# Mutating a helical minibinder against a bacterial ferredoxin

Target, a bacterial ferredoxin: MAHIVCEPCFDCKYTDCVVVCPVDCFYEGAQMLFIHPDECIDCEACVPECPVEAIFHEDNVPDEWKEFTPLNAEESPKCPVITEKKTALEGESCSGKS

Starting binder, 92 residues: NLLRMLERELKFNIRRAFYIKIARVLTKEGNPELAKELISKMENGSSEQVRRAFERVMKHKIVQKKFAEVREETKEEAKRLRRKIKIVKALQ

The site combined nonpolar target residues (Val19, Val20, Pro22, Ile41, Ala45, Pro48) with acidic ones (Asp24, Glu44), largely in loops. Binder helix 1 lay against target Cys40 to Cys43, helix 3 against Glu44 to Pro48, and helix 4 against Val18 to Asp24.

All structures and changes in binding described here were predicted, and none was measured. Each variant was compared with the parent, the best design up to that point. Mutations always refer to the binder.

## 1. Ser47→Asn

Ser47→Asn, in helix 3, was predicted to be neutral. Serine had hydrogen-bonded to target Glu44, whereas asparagine rested against it and bonded to target His57. One polar contact apparently substituted for another, and the parent was kept.

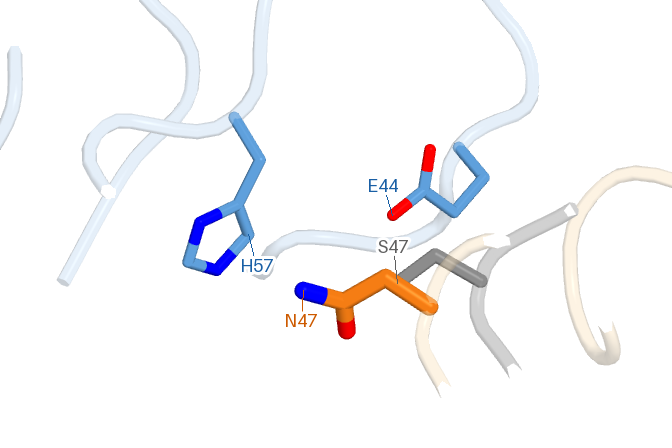
Ser47→Asn beside target Glu44 and His57, with the old side chain gray, the new one orange and target residues blue. Only one of the repeated predictions is pictured each time, with dashes for its possible hydrogen bonds; the text counts only contacts that most of the models share.

## 2. Arg15→Asn, Arg71→Trp, Lys89→His

The predicted effect of Arg15→Asn, Arg71→Trp and Lys89→His was strongly negative, and the variant could not be placed reliably on the target. In the parent, Arg15 (helix 1) bonded to the backbone of target Ile41. Arg71 (helix 4) bonded to the backbone of target Val18, Cys21 and Thr83 and paired with Asp24. Lys89 had no lasting contact, so the arginine replacements were the likelier causes.

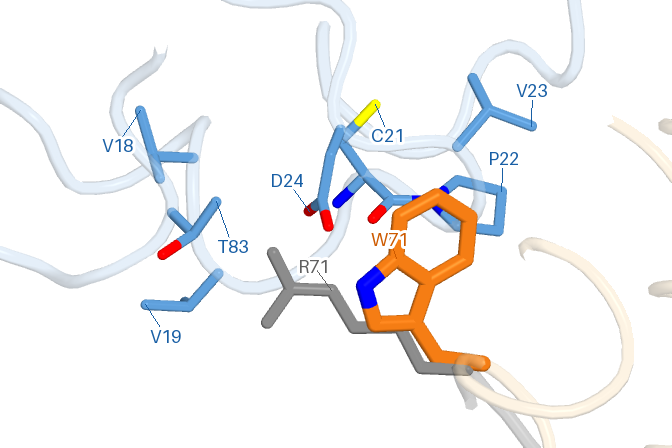
Arg71→Trp laid onto the parent's pose, near target Val18 to Asp24 and Thr83.

## 3. Ser47→Gly, Phe54→Met

Together, Ser47→Gly and Phe54→Met were predicted to boost binding greatly. Glycine gave up the hydrogen bond to target Glu44, but Met54, also in helix 3, lay against both Glu44 and Ala45, where phenylalanine had reached only Ala45. Binder Phe18 gained contact with target Ala45, and binder Met58 with Val20 and Ala45. A flexible side chain may have let its neighbours settle closer, although the mutations were not separated here. This became the parent.

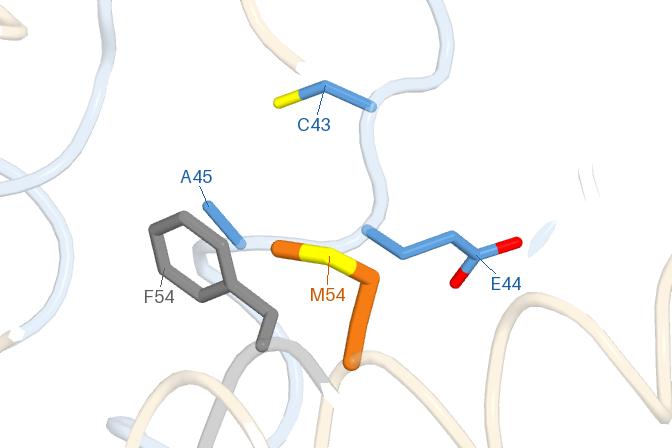
Phe54→Met beside target Cys43, Glu44 and Ala45.

## 4. Met54→Arg, Lys75→Gln, Ala78→Glu

The variant with Met54→Arg, Lys75→Gln and Ala78→Glu scored far below the parent. Arg54 exchanged methionine's packing for a salt bridge with target Glu44. In helix 4, Gln75 replaced lysine's salt bridge to target Asp24 with hydrogen bonds to Asp24 and the Pro22 backbone, while Glu78, like alanine, only grazed Val23. The new polar contacts presumably could not make up for the lost packing and charge pair.

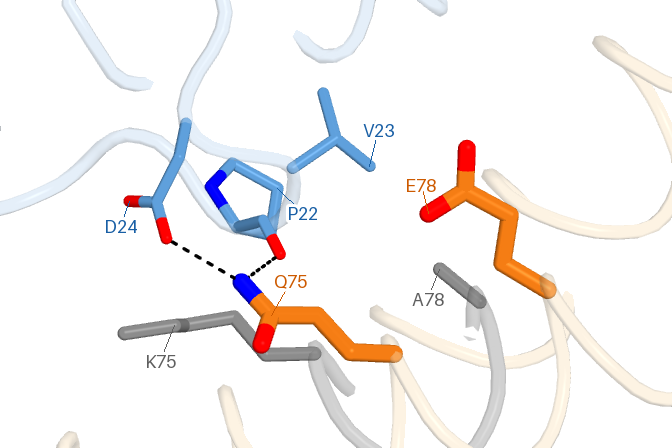
Lys75→Gln and Ala78→Glu near target Pro22, Val23 and Asp24.

## 5. Lys11→Thr, Arg71→Met

Lys11→Thr with Arg71→Met was predicted to be highly deleterious, and no dependable complex emerged. Lys11, in helix 1, had bonded to the backbone of target Met1, Pro37 and Cys40, a reach that threonine probably lacks. Methionine could not reproduce the polar bonds of Arg71. Either change might have been responsible.

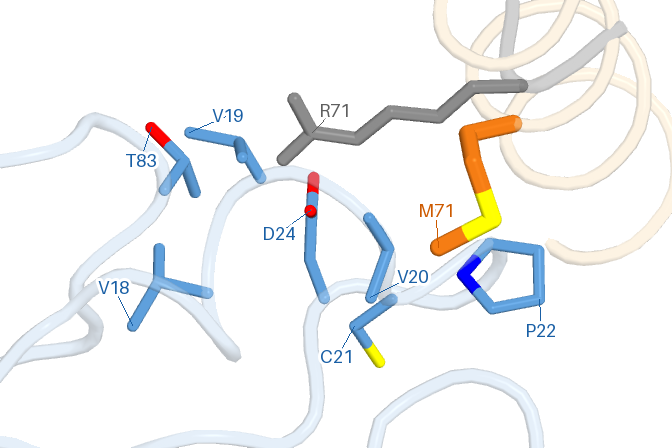
Arg71→Met laid onto the parent's pose, near target Val18 to Pro22, Asp24 and Thr83.

## 6. Gln64→Lys

Gln64→Lys, in helix 4, was predicted to be beneficial and was carried forward. Neither residue held a steady contact with the target, and binder Arg82 lost a backbone bond to target Glu39, so the contacts did not explain the gain. Longer-range attraction to this acidic target was one possibility.

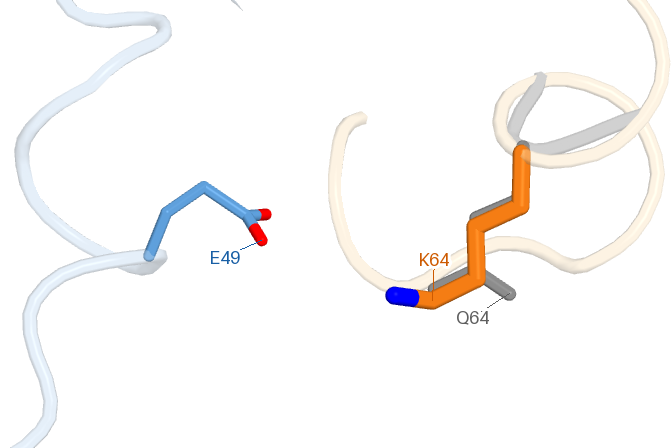
Gln64→Lys and target Glu49.

## 7. Glu55→Arg

Glu55→Arg, in helix 3, was predicted to diminish binding sharply. Arginine kept glutamate's contact with target Pro48 and added a salt bridge to Glu44, while binder Lys75 lost its packing against target Asp24. These changes hardly accounted for so large a drop, but they showed that extra positive charge was not favored everywhere.

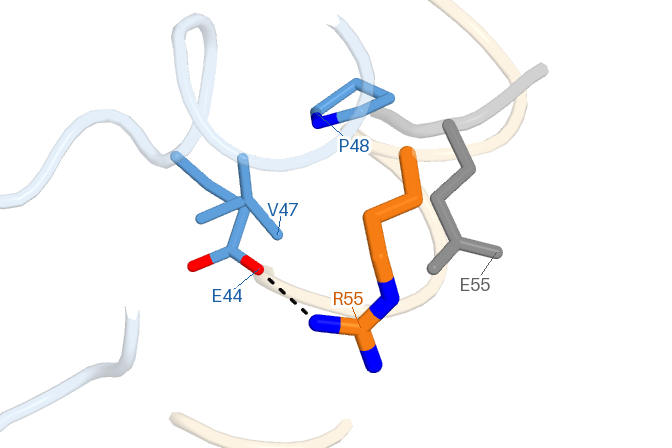
Glu55→Arg beside target Glu44, Val47 and Pro48.

## 8. Met54→Phe

The reversion Met54→Phe scored far below the parent. Phenylalanine again touched only target Ala45, and binder Met58 came away from Val20, Ala45 and Pro48, although binder Arg51 gained a salt bridge with target Glu44. With Gly47 still present, this isolated the value of Met54. The rigid ring probably kept the next turn of helix 3 off the surface.

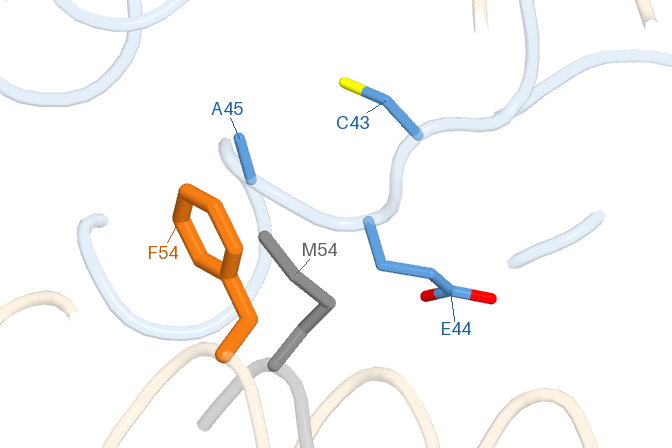
Met54→Phe beside target Cys43, Glu44 and Ala45.

## 9. Phe67→Met, Arg71→Leu, Ala78→Ile

For Phe67→Met, Arg71→Leu and Ala78→Ile, all in helix 4, the predicted effect was positive. Leu71 gave up arginine's backbone bonds and salt bridge and nestled against target Val20 and Pro22. Met67 only brushed Val20, where phenylalanine had packed, and Ile78 lightly touched Pro22 and Val23. Binder Lys11 shifted its backbone bonding from target Met1 and Pro37 to Asp38, keeping Cys40. Covering a nonpolar patch plausibly outweighed the lost polar bonds. All three mutations entered the parent.

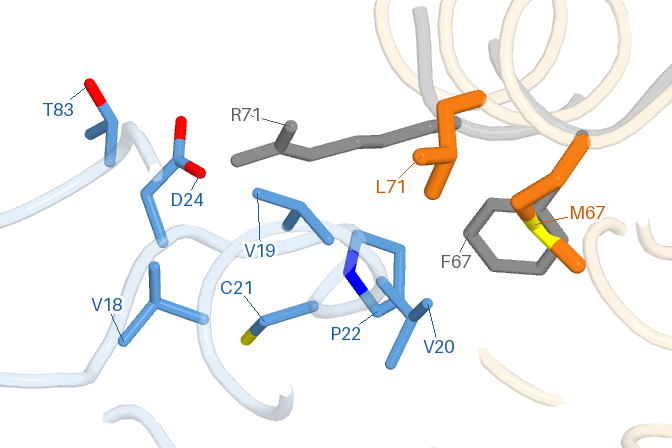
Arg71→Leu and Phe67→Met near target Val18 to Pro22, Asp24 and Thr83.

## 10. Tyr19→Arg, Val70→Leu

Tyr19→Arg with Val70→Leu was predicted to diminish binding substantially. In helix 1, Arg19 kept tyrosine's packing and backbone bond at target Cys43, adding a backbone bond to Asp42 and a salt bridge to Glu44. Position 70, in helix 4, had no steady contact before or after. The contacts left the loss unexplained.

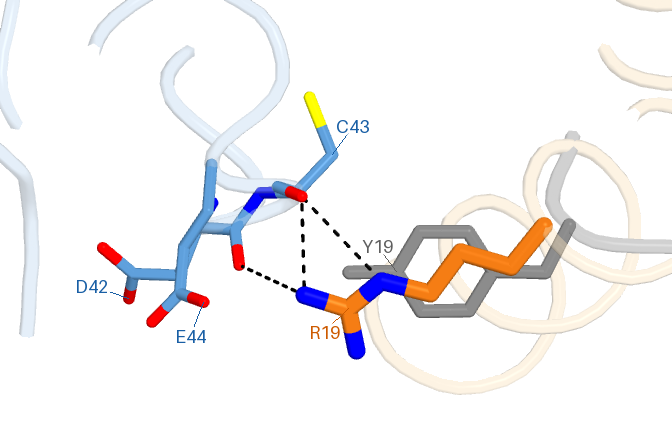
Tyr19→Arg beside target Asp42, Cys43 and Glu44.

## 11. Leu71→Trp

On its own, Leu71→Trp had a strongly negative predicted effect. Leucine had fitted against target Val20 and Pro22, but with tryptophan the binder found no convincing position. The indole was probably too bulky, which may also have contributed in variant 2.

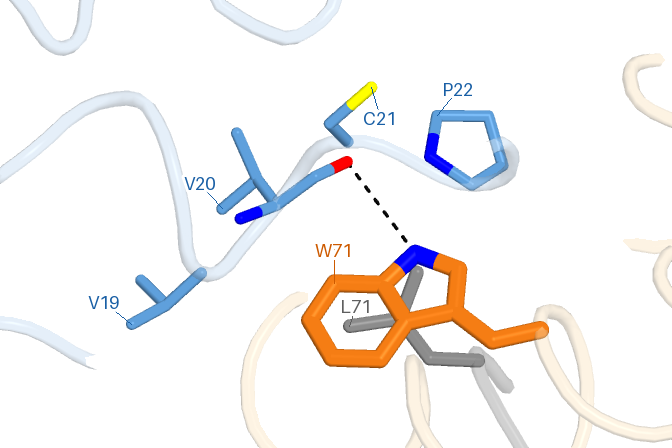
Leu71→Trp beside target Val19 to Pro22.

## 12. Ile14→Gln, Tyr19→Asn, Ile78→Phe

The combination of Ile14→Gln, Tyr19→Asn and Ile78→Phe scored well below the parent. Residue 14, in helix 1, left target Ile41 for Val23. The shorter Asn19 lost tyrosine's hold on target Cys43, and Phe78 lost isoleucine's light contacts. Binder Phe18 also parted from target Ala45. Poorer packing along helix 1 seemed the likeliest cause.

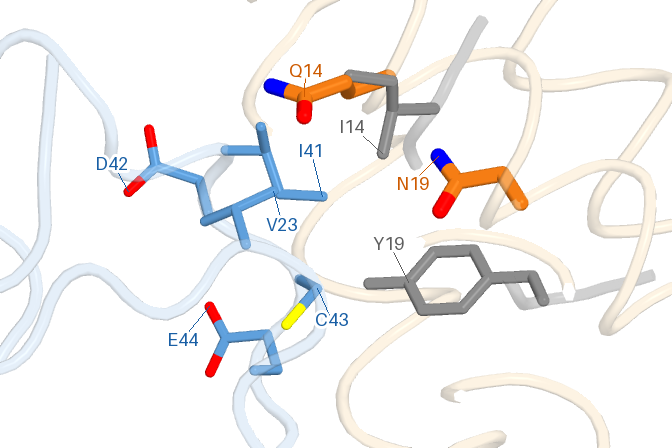
Ile14→Gln and Tyr19→Asn near target Val23 and Ile41 to Glu44.

## 13. Arg15→Glu, Met54→Leu, Glu55→Arg

Arg15→Glu, Met54→Leu and Glu55→Arg were together predicted to be severely deleterious, leaving the binding position uncertain. Glutamate could not donate arginine's hydrogen bond to the target Ile41 backbone, and it brought negative charge to an acidic surface. Branched leucine might have fitted target Glu44 and Ala45 less well than methionine. Arg55 had already fared badly alone, so neither of the others could be judged separately.

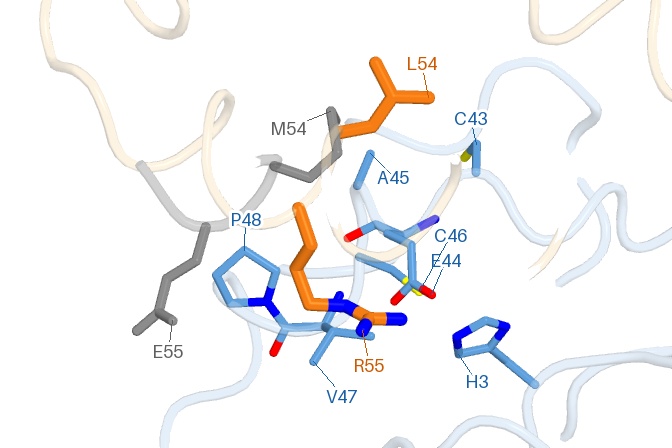
Glu55→Arg and Met54→Leu laid onto the parent's pose, near target His3 and Cys43 to Pro48.

## 14. Tyr19→Phe, Val50→Trp, Leu71→Val

Predicted binding was much diminished by Tyr19→Phe, Val50→Trp and Leu71→Val. Phe19 still lay on target Cys43 but lacked the hydroxyl to bond with its backbone. Trp50, in helix 3, lost valine's faint contact with target Glu44, and Val71 reached Val20 but not Pro22. Several small losses may have added up.

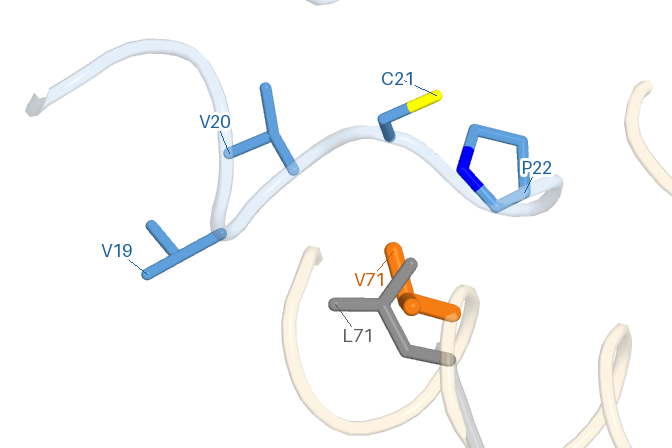
Leu71→Val beside target Val19 to Pro22.

## 15. Arg15→Gln, Phe18→Leu, Lys64→Tyr

With Arg15→Gln, Phe18→Leu and Lys64→Tyr, the predicted effect was strongly negative, and no trustworthy pose was obtained. Phe18, in helix 1, had spanned target Pro22, Cys43 and Ala45, perhaps too wide an area for leucine. The variant also removed the charges of Arg15, at target Ile41, and Lys64, at the edge of Glu49. Their shares of the loss were unresolved.

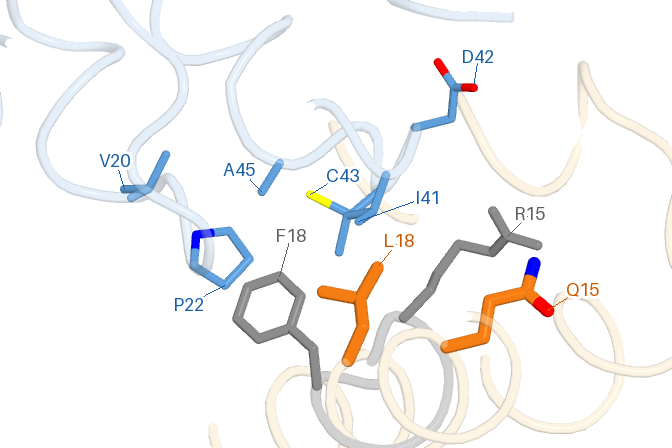
Phe18→Leu and Arg15→Gln laid onto the parent's pose, near target Val20, Pro22, Ile41 to Cys43 and Ala45.

## 16. Leu71→Arg

The reversion Leu71→Arg was predicted to be highly deleterious. Arginine regained backbone bonds to target Val19 and Cys21 and the salt bridge to Asp24, and binder Lys64 paired with target Glu49. However, both residue 71 and binder Lys75 lost contact with target Pro22. In this background, covering the proline apparently mattered more than polar bonds, which carry a cost in displaced water.

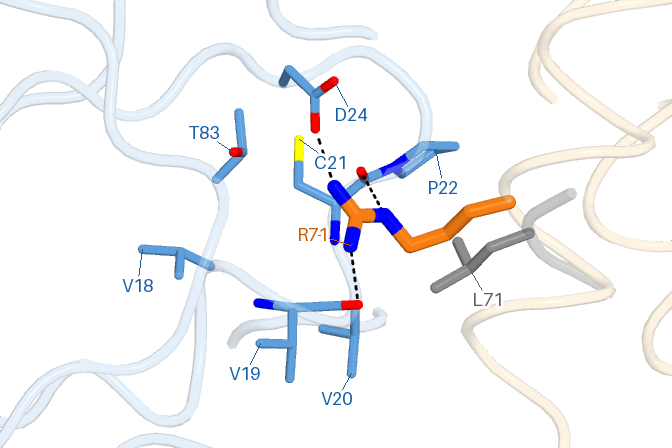
Leu71→Arg near target Val18 to Pro22, Asp24 and Thr83.

## 17. Tyr19→Leu, Val50→Pro, Lys64→Ala

The variant carrying Tyr19→Leu, Val50→Pro and Lys64→Ala scored far below the parent and had no reliable placement. Leucine could not supply tyrosine's hydrogen bond to target Cys43, proline may have distorted helix 3, and alanine removed the charge near target Glu49. Any of these could have contributed.

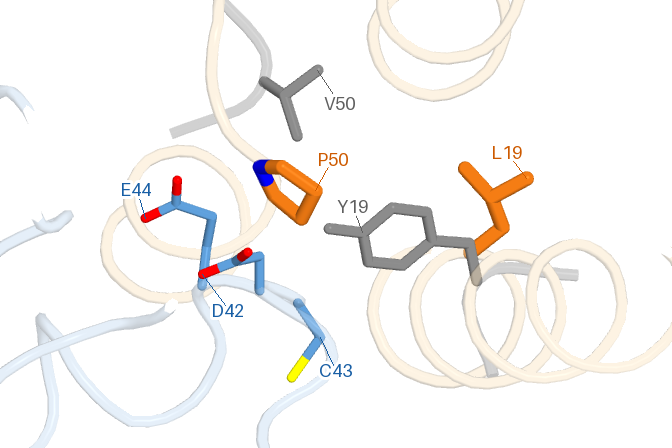
Tyr19→Leu and Val50→Pro near target Asp42, Cys43 and Glu44.

## The best design

Variant 9 was the best overall, carrying Ser47→Gly, Phe54→Met, Gln64→Lys, Phe67→Met, Arg71→Leu and Ala78→Ile. It was predicted to bind far better than the start, with a confidently modelled interface.

Final binder: NLLRMLERELKFNIRRAFYIKIARVLTKEGNPELAKELISKMENGSGEQVRRAMERVMKHKIVKKKMAEVLEETKEEIKRLRRKIKIVKALQ

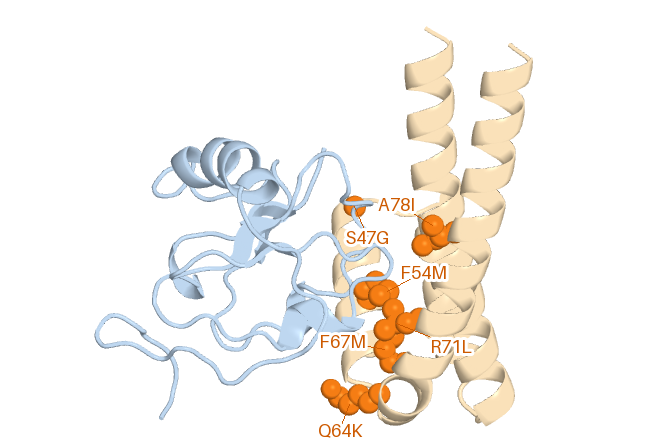
The final complex, with the target pale blue, the binder pale orange and side chains that differ from the start as orange spheres.

## What the target wants from a binder

The predictions favored well-fitted nonpolar side chains over target Val20, Pro22 and Ala45. Single mutations supported flexible methionine at binder position 54, with Met58 packing alongside, and medium-sized leucine at 71. They also favored lysine over glutamine at 64, on the periphery.

Helix 1 contributed nonpolar Ile14 on target Ile41, aromatic Phe18 across Pro22, Cys43 and Ala45, and long hydrogen-bond donors (Lys11, Arg15, Tyr19) reaching the loop backbone from Asp38 to Cys43. Binder Lys75 supplied the salt bridge to target Asp24. Every variant replacing one of these did worse, though always alongside other mutations.

The predictions disfavored phenylalanine at 54, tryptophan or a restored arginine at 71, and arginine at 55. No variant that added a salt bridge to target Glu44 improved, so despite the target's acidity, close packing appeared more useful than further charge pairs.